# Side-chain changes in a minibinder against UPF0125 protein GAK28_00642

A loop tyrosine marks the binding site on UPF0125 protein GAK28_00642 from Rhodanobacteraceae, alongside a stretch of strand surface and loops rich in lysine and arginine. The binder is a helical miniprotein of 81 residues. All structures and binding effects described here are computed, not measured.

Target sequence, possibly one domain of the protein: MAELSVEVAYAGPEGQVVVALVLPVGATVWDAVTRALPGLPAGVEPDPGRLGVFSKKVAADRPLEEGDRVEIYRALILDPMEARRRRASREG

Starting binder sequence: QFTPEDALEVLLNAYPDKAGEIQKSFNLIIGDPEIKKEFSDKTADAHNDFMNGEIDEGEFISRLATPLFIMTLKAKKKLAQ

Predicted complex (target, then binder):
């Protein structure tokens, strides 16, 4: 009653995981992400502007609801020059 | 019209080093009509949001990969019963 059961999911090149959490009522999407950090693959750096719930983009400060599955989305490839460089070197 | 097969192609291009795992996961999903429909709906929504400029390429790819992962877990659970 005073607590919520939620999940945090990540699927990307670093790996994929679902972390189950129990958080107090009033906790936000970002609170769930922060609590899940130790369970995420190494190198994952969540962006508060790139989060979702059930495949819909949400604000980091959105209050959680019982049964929510928070989704951490991958940041864009760091910058256009780096992305282009990676493609060019792969093409050889 | 963005199909599950289109989503597969995007994921294979994005993660070539995981192609076997992605294909295997996809095969499990399309083998269950209910799970396939959910995957199709979520990935089509992601494609619409991407084409409308609501999300960038990284978010788009994530919104394909996440349901692939989650719905693969759902499909495996059903088969294990």
């Amino acid at each position: 009653m005073a607590e919520l059961s939620v999940e945090v999911a990540y699927a990307g090149p670093e790996g994929q995981v679902v972390v189950a959490l129990v958080l107090p009522v009033g906790a936000t999407v970002w609170d769930a992400v922060t609590r899940a950090l130790p369970g995420l693959p190494a190198g994952v750096e969540p962006d508060p502007g790139r989060l979702g719930v059930f495949s819909k983009k949400v604000a980091a400060d959105r209050p959680l609801e019982e049964g929510d599955r928070v989704e951490i989305y991958r940041a864009l490839i760091l910058d256009p020059m780096e992305a282009r460089r990676r493609r060019a070197s792969r093409e050889g | 019209q963005f199909t599950p097969e289109d989503a597969l192609e995007v994921l294979l291009n994005a993660y070539p080093d995981k192609a076997g795992e992605i294909q295997k996961s996809f095969n499990l999903i399309i083998g269950d009509p209910e799970i396939k429909k959910e995957f199709s709906d979520k990935t089509a929504d992601a494609h619409n949001d991407f084409m409308n400029g609501e999300i960038d390429e990284g978010e788009f790819i994530s919104r394909l990969a996440t349901p692939l992962f989650i719905m693969t877990l759902k499909a495996k659970k059903k088969l294990a019963q």

In the starting model, binder helix 4 lies across the target's strands and that tyrosine, Tyr73. Helix 3 and the following loop reach target Ser55, Lys56 and Arg50, while an earlier loop rests on target Pro13. Each mutant is made from the running best, initially this design, and compared with it.

Mutant 1. D56L is predicted to weaken binding to the target greatly. Binder Asp56, in the loop before helix 4, forms a salt bridge with target Arg50. Leucine is similar in size but uncharged, and the mutant cannot be placed reliably on the target, which suggests that the charge pair helps position the binder. Asp56 stays.

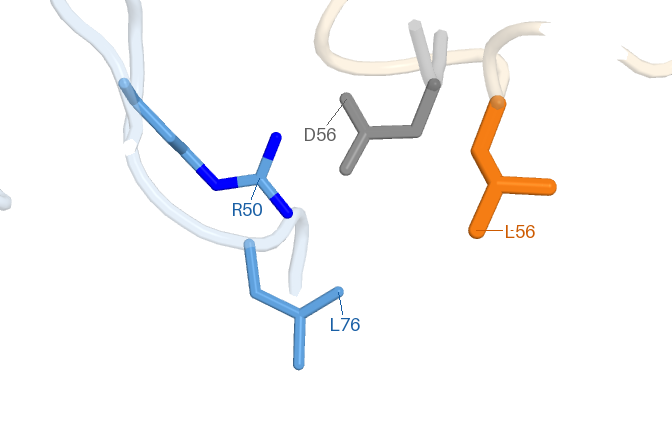
D56L is shown with the old side chain in gray, the new one in orange, and target Arg50 and Leu76 in blue. Each close-up shows one of several predicted models, with close polar atoms joined by dashes; the text goes by what most predictions agree on, which may be fewer bonds.

Mutant 2. The helix 4 change L68F in the binder weakens predicted binding. Leu68 has no consistent contact with the target, yet with phenylalanine the arrangement of the complex becomes uncertain. The contacts do not explain this, though the larger ring may disturb the binder's own packing. The change is dropped.

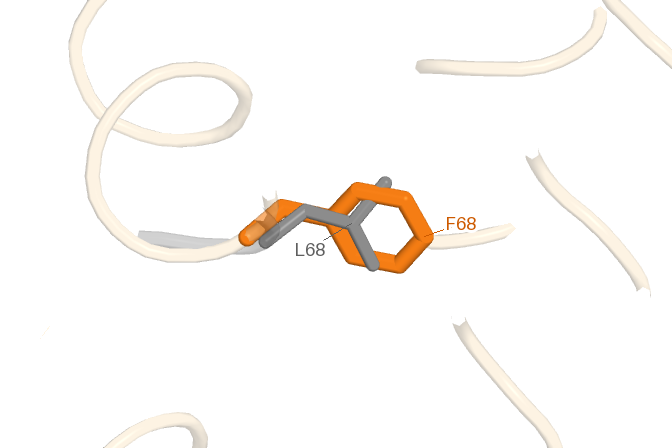
L68F is shown with no target residue near enough to draw.

Mutant 3. If S62I is engineered into this binder, the target is expected to find it a much looser partner. Ser62, on helix 4, rests against target Tyr73 and hydrogen-bonds to the backbone of target Arg74. Isoleucine replaces the hydroxyl with branched bulk, probably too much for this spot, and no dependable binding mode emerges. Ser62 stays.

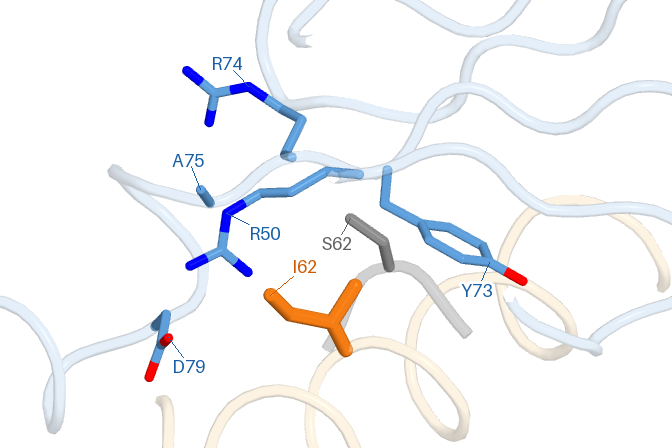
S62I is shown near target Tyr73, Arg74 and Ala75.

Mutant 4. I70V weakens modelled binding to the target. Binder Ile70, on helix 4, lies against target Arg69, and valine keeps that contact. The contact pattern therefore gives no clear cause, but the shorter side chain may cover less of the arginine's hydrocarbon stem. The running best keeps isoleucine.

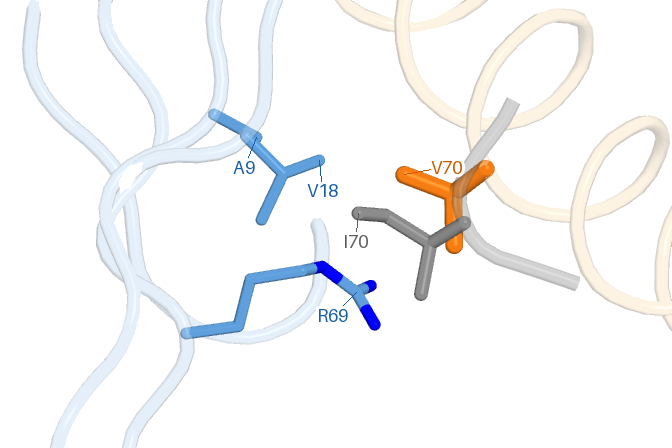
I70V is shown with target Ala9, Val18 and Arg69.

Mutant 5. Near the start of helix 4, E59Y in the binder sharply weakens predicted binding. Glu59 lies along target Arg50 and forms salt bridges with it and with target Lys57. With tyrosine, the model finds no convincing placement, probably because a neutral ring cannot stand in for a carboxylate between positive side chains. Glu59 stays.

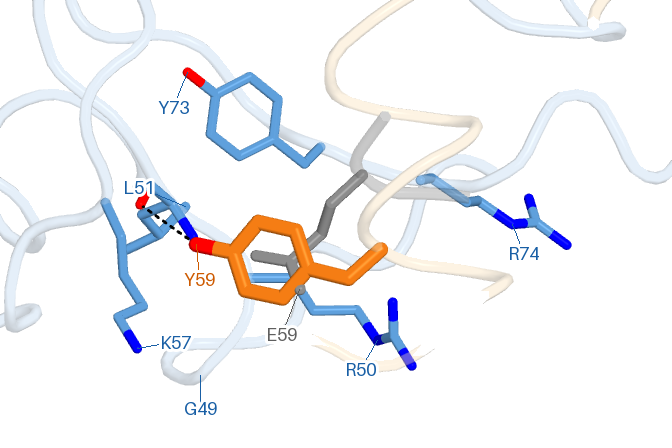
E59Y is shown among target Arg50, Lys57, Tyr73 and Arg74.

Mutant 6. If D56Y is built into the binder, the predicted result is a far looser complex. The loop again gives up the acid that pairs with target Arg50, and the binder's position is again uncertain. Aromatic and aliphatic replacements fare alike, pointing to the lost charge, the added hydrophobic bulk or both. The change is discarded.

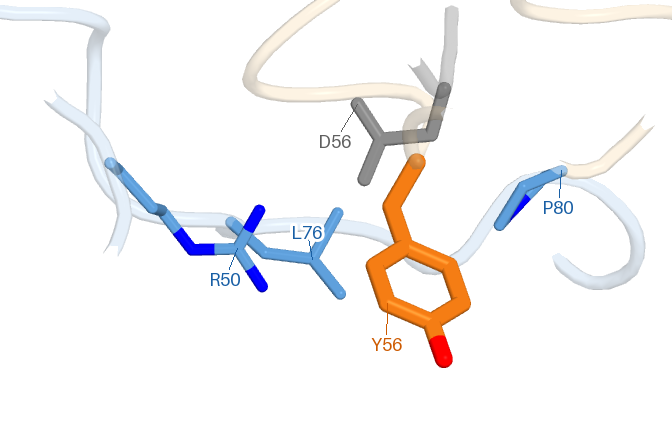
D56Y is shown with target Arg50, Leu76 and Pro80.

Mutant 7. L73F is computed to weaken binding substantially. Binder Leu73, on helix 4, only grazes target Val18, and the phenylalanine mutant has no trustworthy docked arrangement. So faint a contact hardly accounts for the loss, although a rigid ring may not fit at this edge of the interface. Leu73 stays.

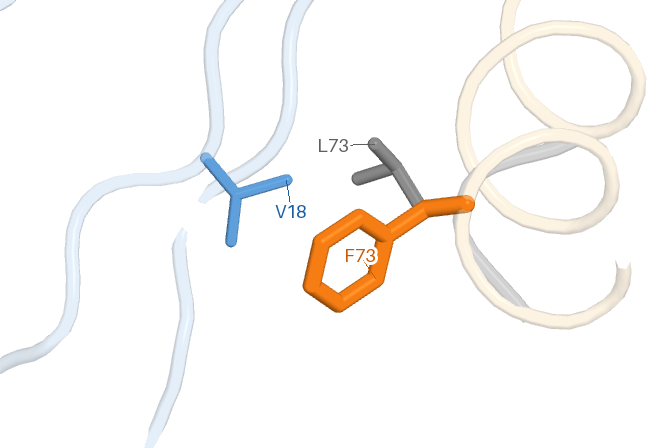
L73F, laid onto the earlier design's pose, is shown beside target Val18.

Mutant 8. The polar substitution S62N in the binder greatly weakens predicted binding. Asparagine can form hydrogen bonds, but the model gives no reliable complex in which it takes over serine's contacts with target Tyr73 and the Arg74 backbone. Together with S62I, this suggests that polarity is not enough and the side chain must also be small. Serine is retained.

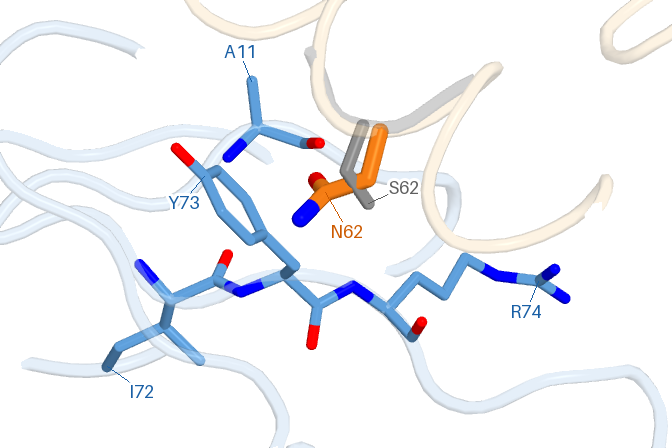
S62N, laid onto the earlier design's pose, is shown with target Ala11, Ile72, Tyr73 and Arg74.

Mutant 9. With G58E engineered in, the binder is expected to be a much looser partner. Gly58, early in helix 4, just brushes target Arg74, Ala75 and Leu76. Glutamate leaves the docking unresolved despite the nearby arginine, perhaps because the target loop passes too close to admit a long side chain. Gly58 stays.

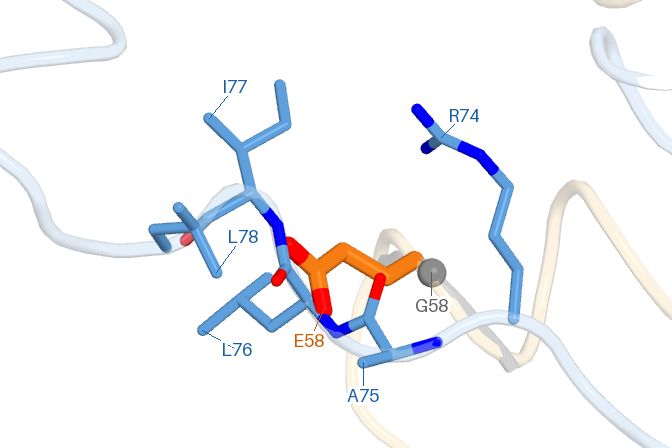
G58E, laid onto the earlier design's pose, is shown beside target Arg74 through Leu78.

Mutant 10. T66I is predicted to strengthen binding to the target greatly. In the middle of binder helix 4, Thr66 rests only on target Glu71, whereas isoleucine also reaches target Tyr10, Ala11 and Tyr73. It keeps threonine's branched shape while adding nonpolar surface, which appears to fill this patch better. Elsewhere, binder Glu59 gains contact with target Tyr73, and binder Phe69 loses contact with target Ala11. This mutant becomes the running best.

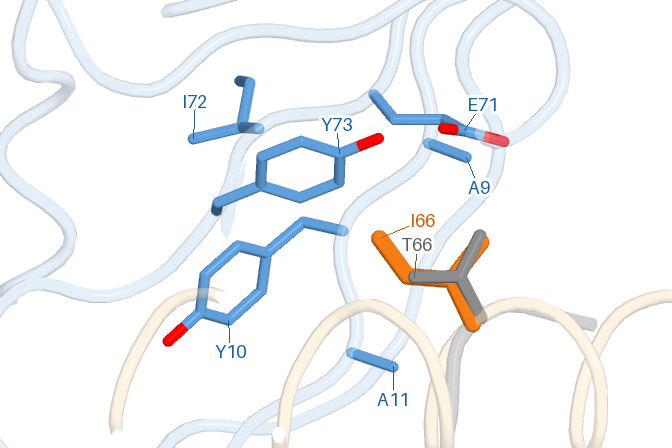
T66I is shown with target Tyr10, Ala11, Glu71 and Tyr73.

Mutant 11. The aromatic substitution G58W in the binder strongly weakens computed binding. Where glycine only skims the target loop, tryptophan presses on target Arg74, Leu76 and Arg86, and binder Tyr15 gains contact with Arg74. The added contacts do not explain the decline. As with glutamate, crowding against the loop is a plausible cost. The change is not kept.

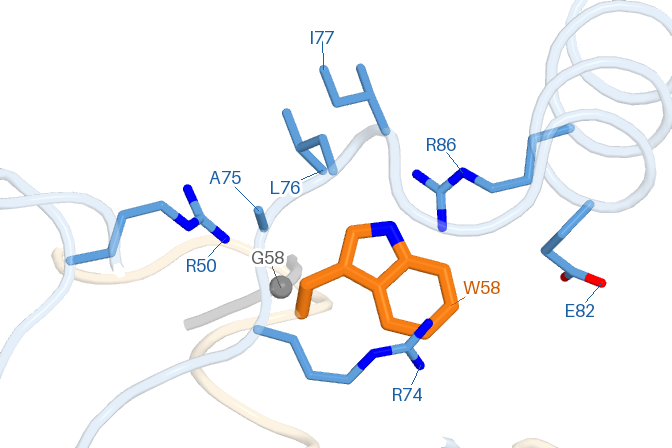
G58W is shown with target Arg74, Leu76 and Arg86.

Mutant 12. If F69V is introduced, the target is predicted to hold the binder far more loosely. Phe69, on helix 4, spreads over target strand residues Gln16, Val17 and Val18, while valine reaches only Gln16. Binder Ala65 also loses target Ala11. New contacts, from binder Tyr15 and Ile61 to target Arg74 and from binder Arg63 to target Ser55, apparently cannot replace the ring's broad coverage. Phe69 stays.

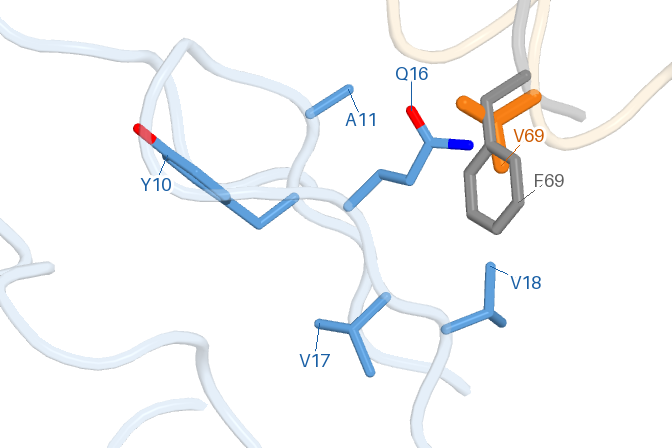
F69V is shown against target Gln16, Val17 and Val18.

Mutant 13. D56S weakens predicted binding to the target. The binder loop trades its salt bridge with target Arg50 for a hydrogen bond to the backbone of target Ala75. Serine allows a defined complex, as leucine and tyrosine do not in the starting design, but every replacement tried falls short, so the negative charge probably matters. Aspartate is retained.

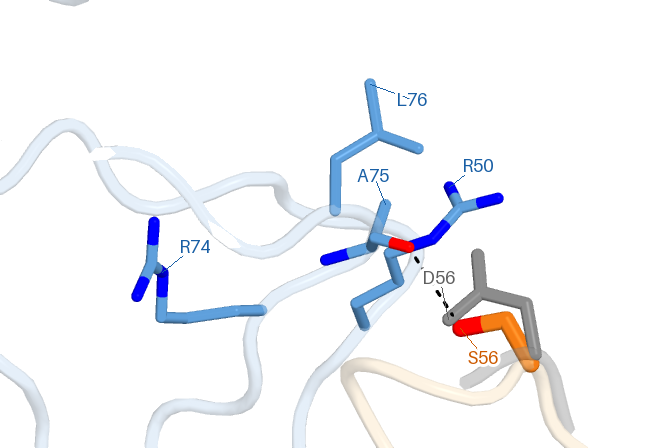
D56S is shown with target Arg50, Arg74, Ala75 and Leu76.

Mutant 14. The helix 3 change D49T in the binder weakens modelled binding. Asp49 is in marginal contact with target Lys56, while threonine has no lasting partner, and binder Lys42 loses contact with target Ser55. Opposite charges attract even without close packing, which may be what the aspartate contributes. Asp49 stays.

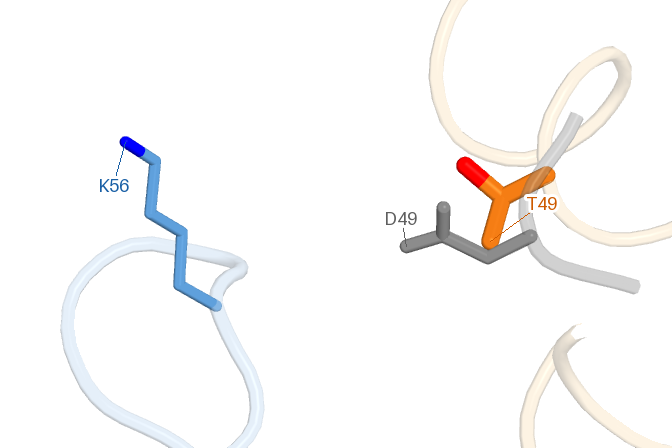
D49T is shown beside target Lys56.

Mutant 15. If R63I is engineered into this binder, the target is expected to find it a tighter partner. Arg63, on helix 4, touches target Tyr73 and hydrogen-bonds to the backbone of target Ser55, but puts a positive charge close to target Lys56. Isoleucine sits against both Ser55 and Tyr73, and relief from repulsion plausibly outweighs the lost hydrogen bond. Binder Ile55 and Glu57 gain contact with target Lys57 and Leu76 respectively, while binder Tyr15 and Ala65 lose target Gly12 and Ala11. R63I joins T66I in the running best.

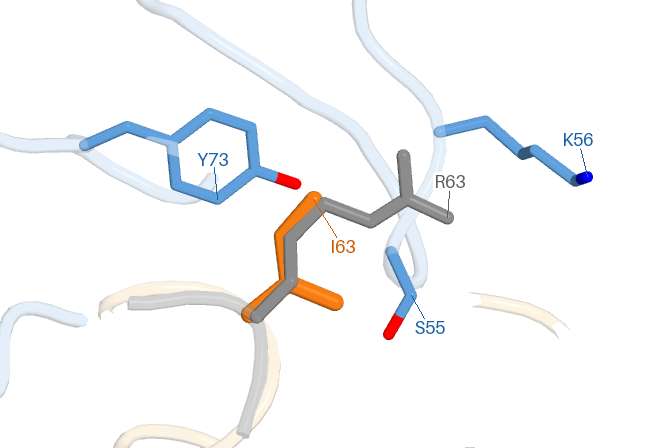
R63I is shown with target Ser55, Lys56 and Tyr73.

Mutant 16. E21L leaves predicted binding about unchanged. Binder Glu21, on helix 2, hydrogen-bonds to target Gln16, which leucine scarcely reaches. The bond seems to add little, as is common for polar contacts that water can replace. The running best keeps Glu21.

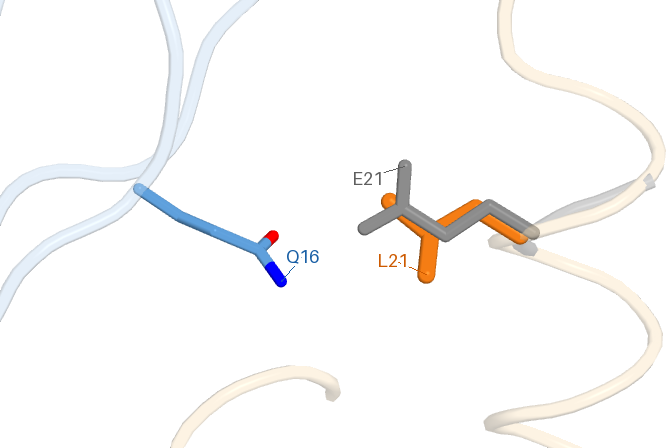
E21L is shown beside target Gln16.

Mutant 17. The charge-preserving change K76R in the binder leaves computed binding essentially as is. Neither side chain makes a persistent target contact from this position late in helix 4. Binder Lys42 loses its contact with target Ser55 at no evident cost. The change is not carried forward.

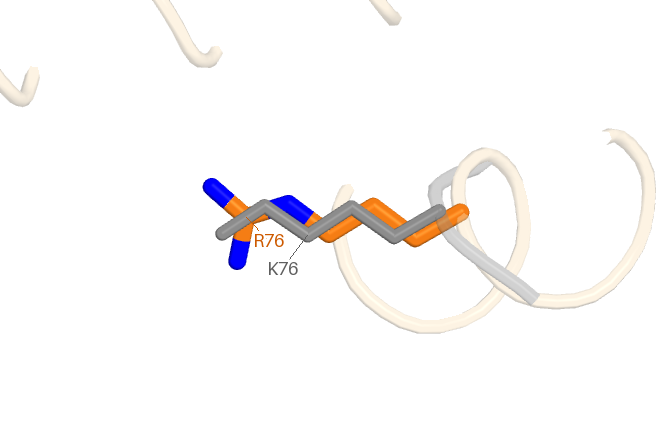
K76R is shown with no target residue close enough to include.

Mutant 18. If P67I is built into the binder, the predicted result is a tighter complex. Proline and isoleucine both make only glancing contact with target Ser55, so direct packing does not explain the gain. Proline lacks the backbone NH that a regular helix uses, and replacing it may let helix 4 settle better. Binder Ala65 regains target Ala11, while binder Lys42 loses target Ser55. This mutant becomes the running best.

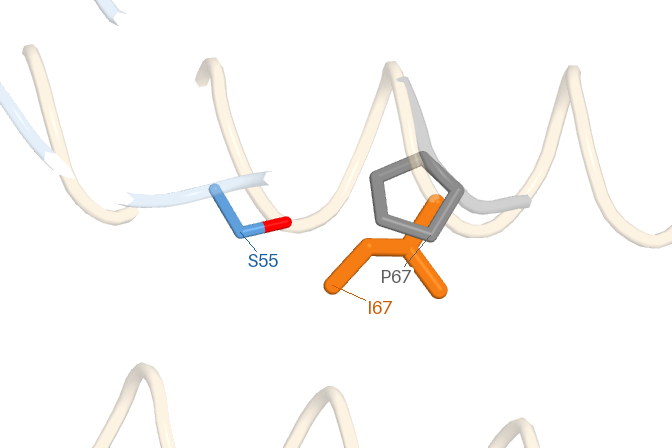
P67I is shown beside target Ser55.

The best design overall carries R63I, T66I and P67I. It is predicted to bind far better than the starting design, and its interface is modelled with confidence.

Final binder sequence: QFTPEDALEVLLNAYPDKAGEIQKSFNLIIGDPEIKKEFSDKTADAHNDFMNGEIDEGEFISILAIILFIMTLKAKKKLAQ

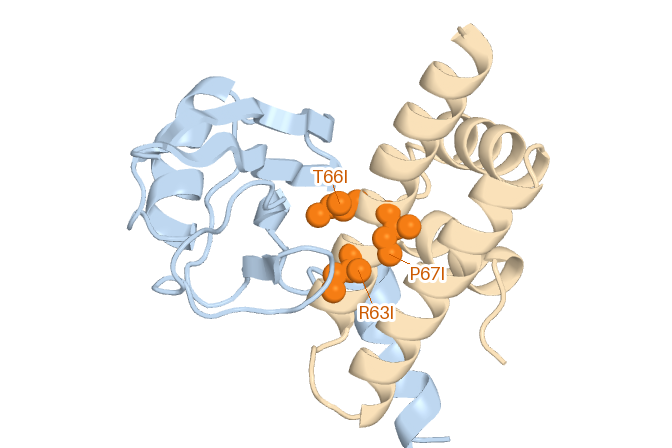
The final complex is shown with the target in pale blue, the binder in pale orange, and the R63I, T66I and P67I side chains as orange spheres.

The predictions favor a binder whose helix 4 presents a nonpolar face to the target's strands and Tyr73. Isoleucine suits binder position 66, over target Tyr10, Ala11, Glu71 and Tyr73, and position 63, between target Ser55 and Tyr73. Phenylalanine at binder position 69 covers target Gln16 to Val18, and isoleucine at 70 meets target Arg69. Isoleucine is also preferred to proline at binder position 67, possibly for the sake of the helix.

Around that face, the models favor acids opposite the target's basic loops: binder Asp56 and Glu59 for target Arg50, Glu59 also for target Lys57, and binder Asp49 for target Lys56. The final model also pairs binder Asp45 with target Lys56 and binder Glu57 with target Arg86, though no mutant tests them. Beside the target's Arg74 loop, the preference is for small binder residues, glycine at 58 and serine at 62.

The predictions argue against enlarging those small residues, removing the acids at binder positions 49, 56 or 59, shrinking 69 or 70 to valine, or placing phenylalanine at 68 or 73. A positive charge beside target Lys56 also appears best avoided.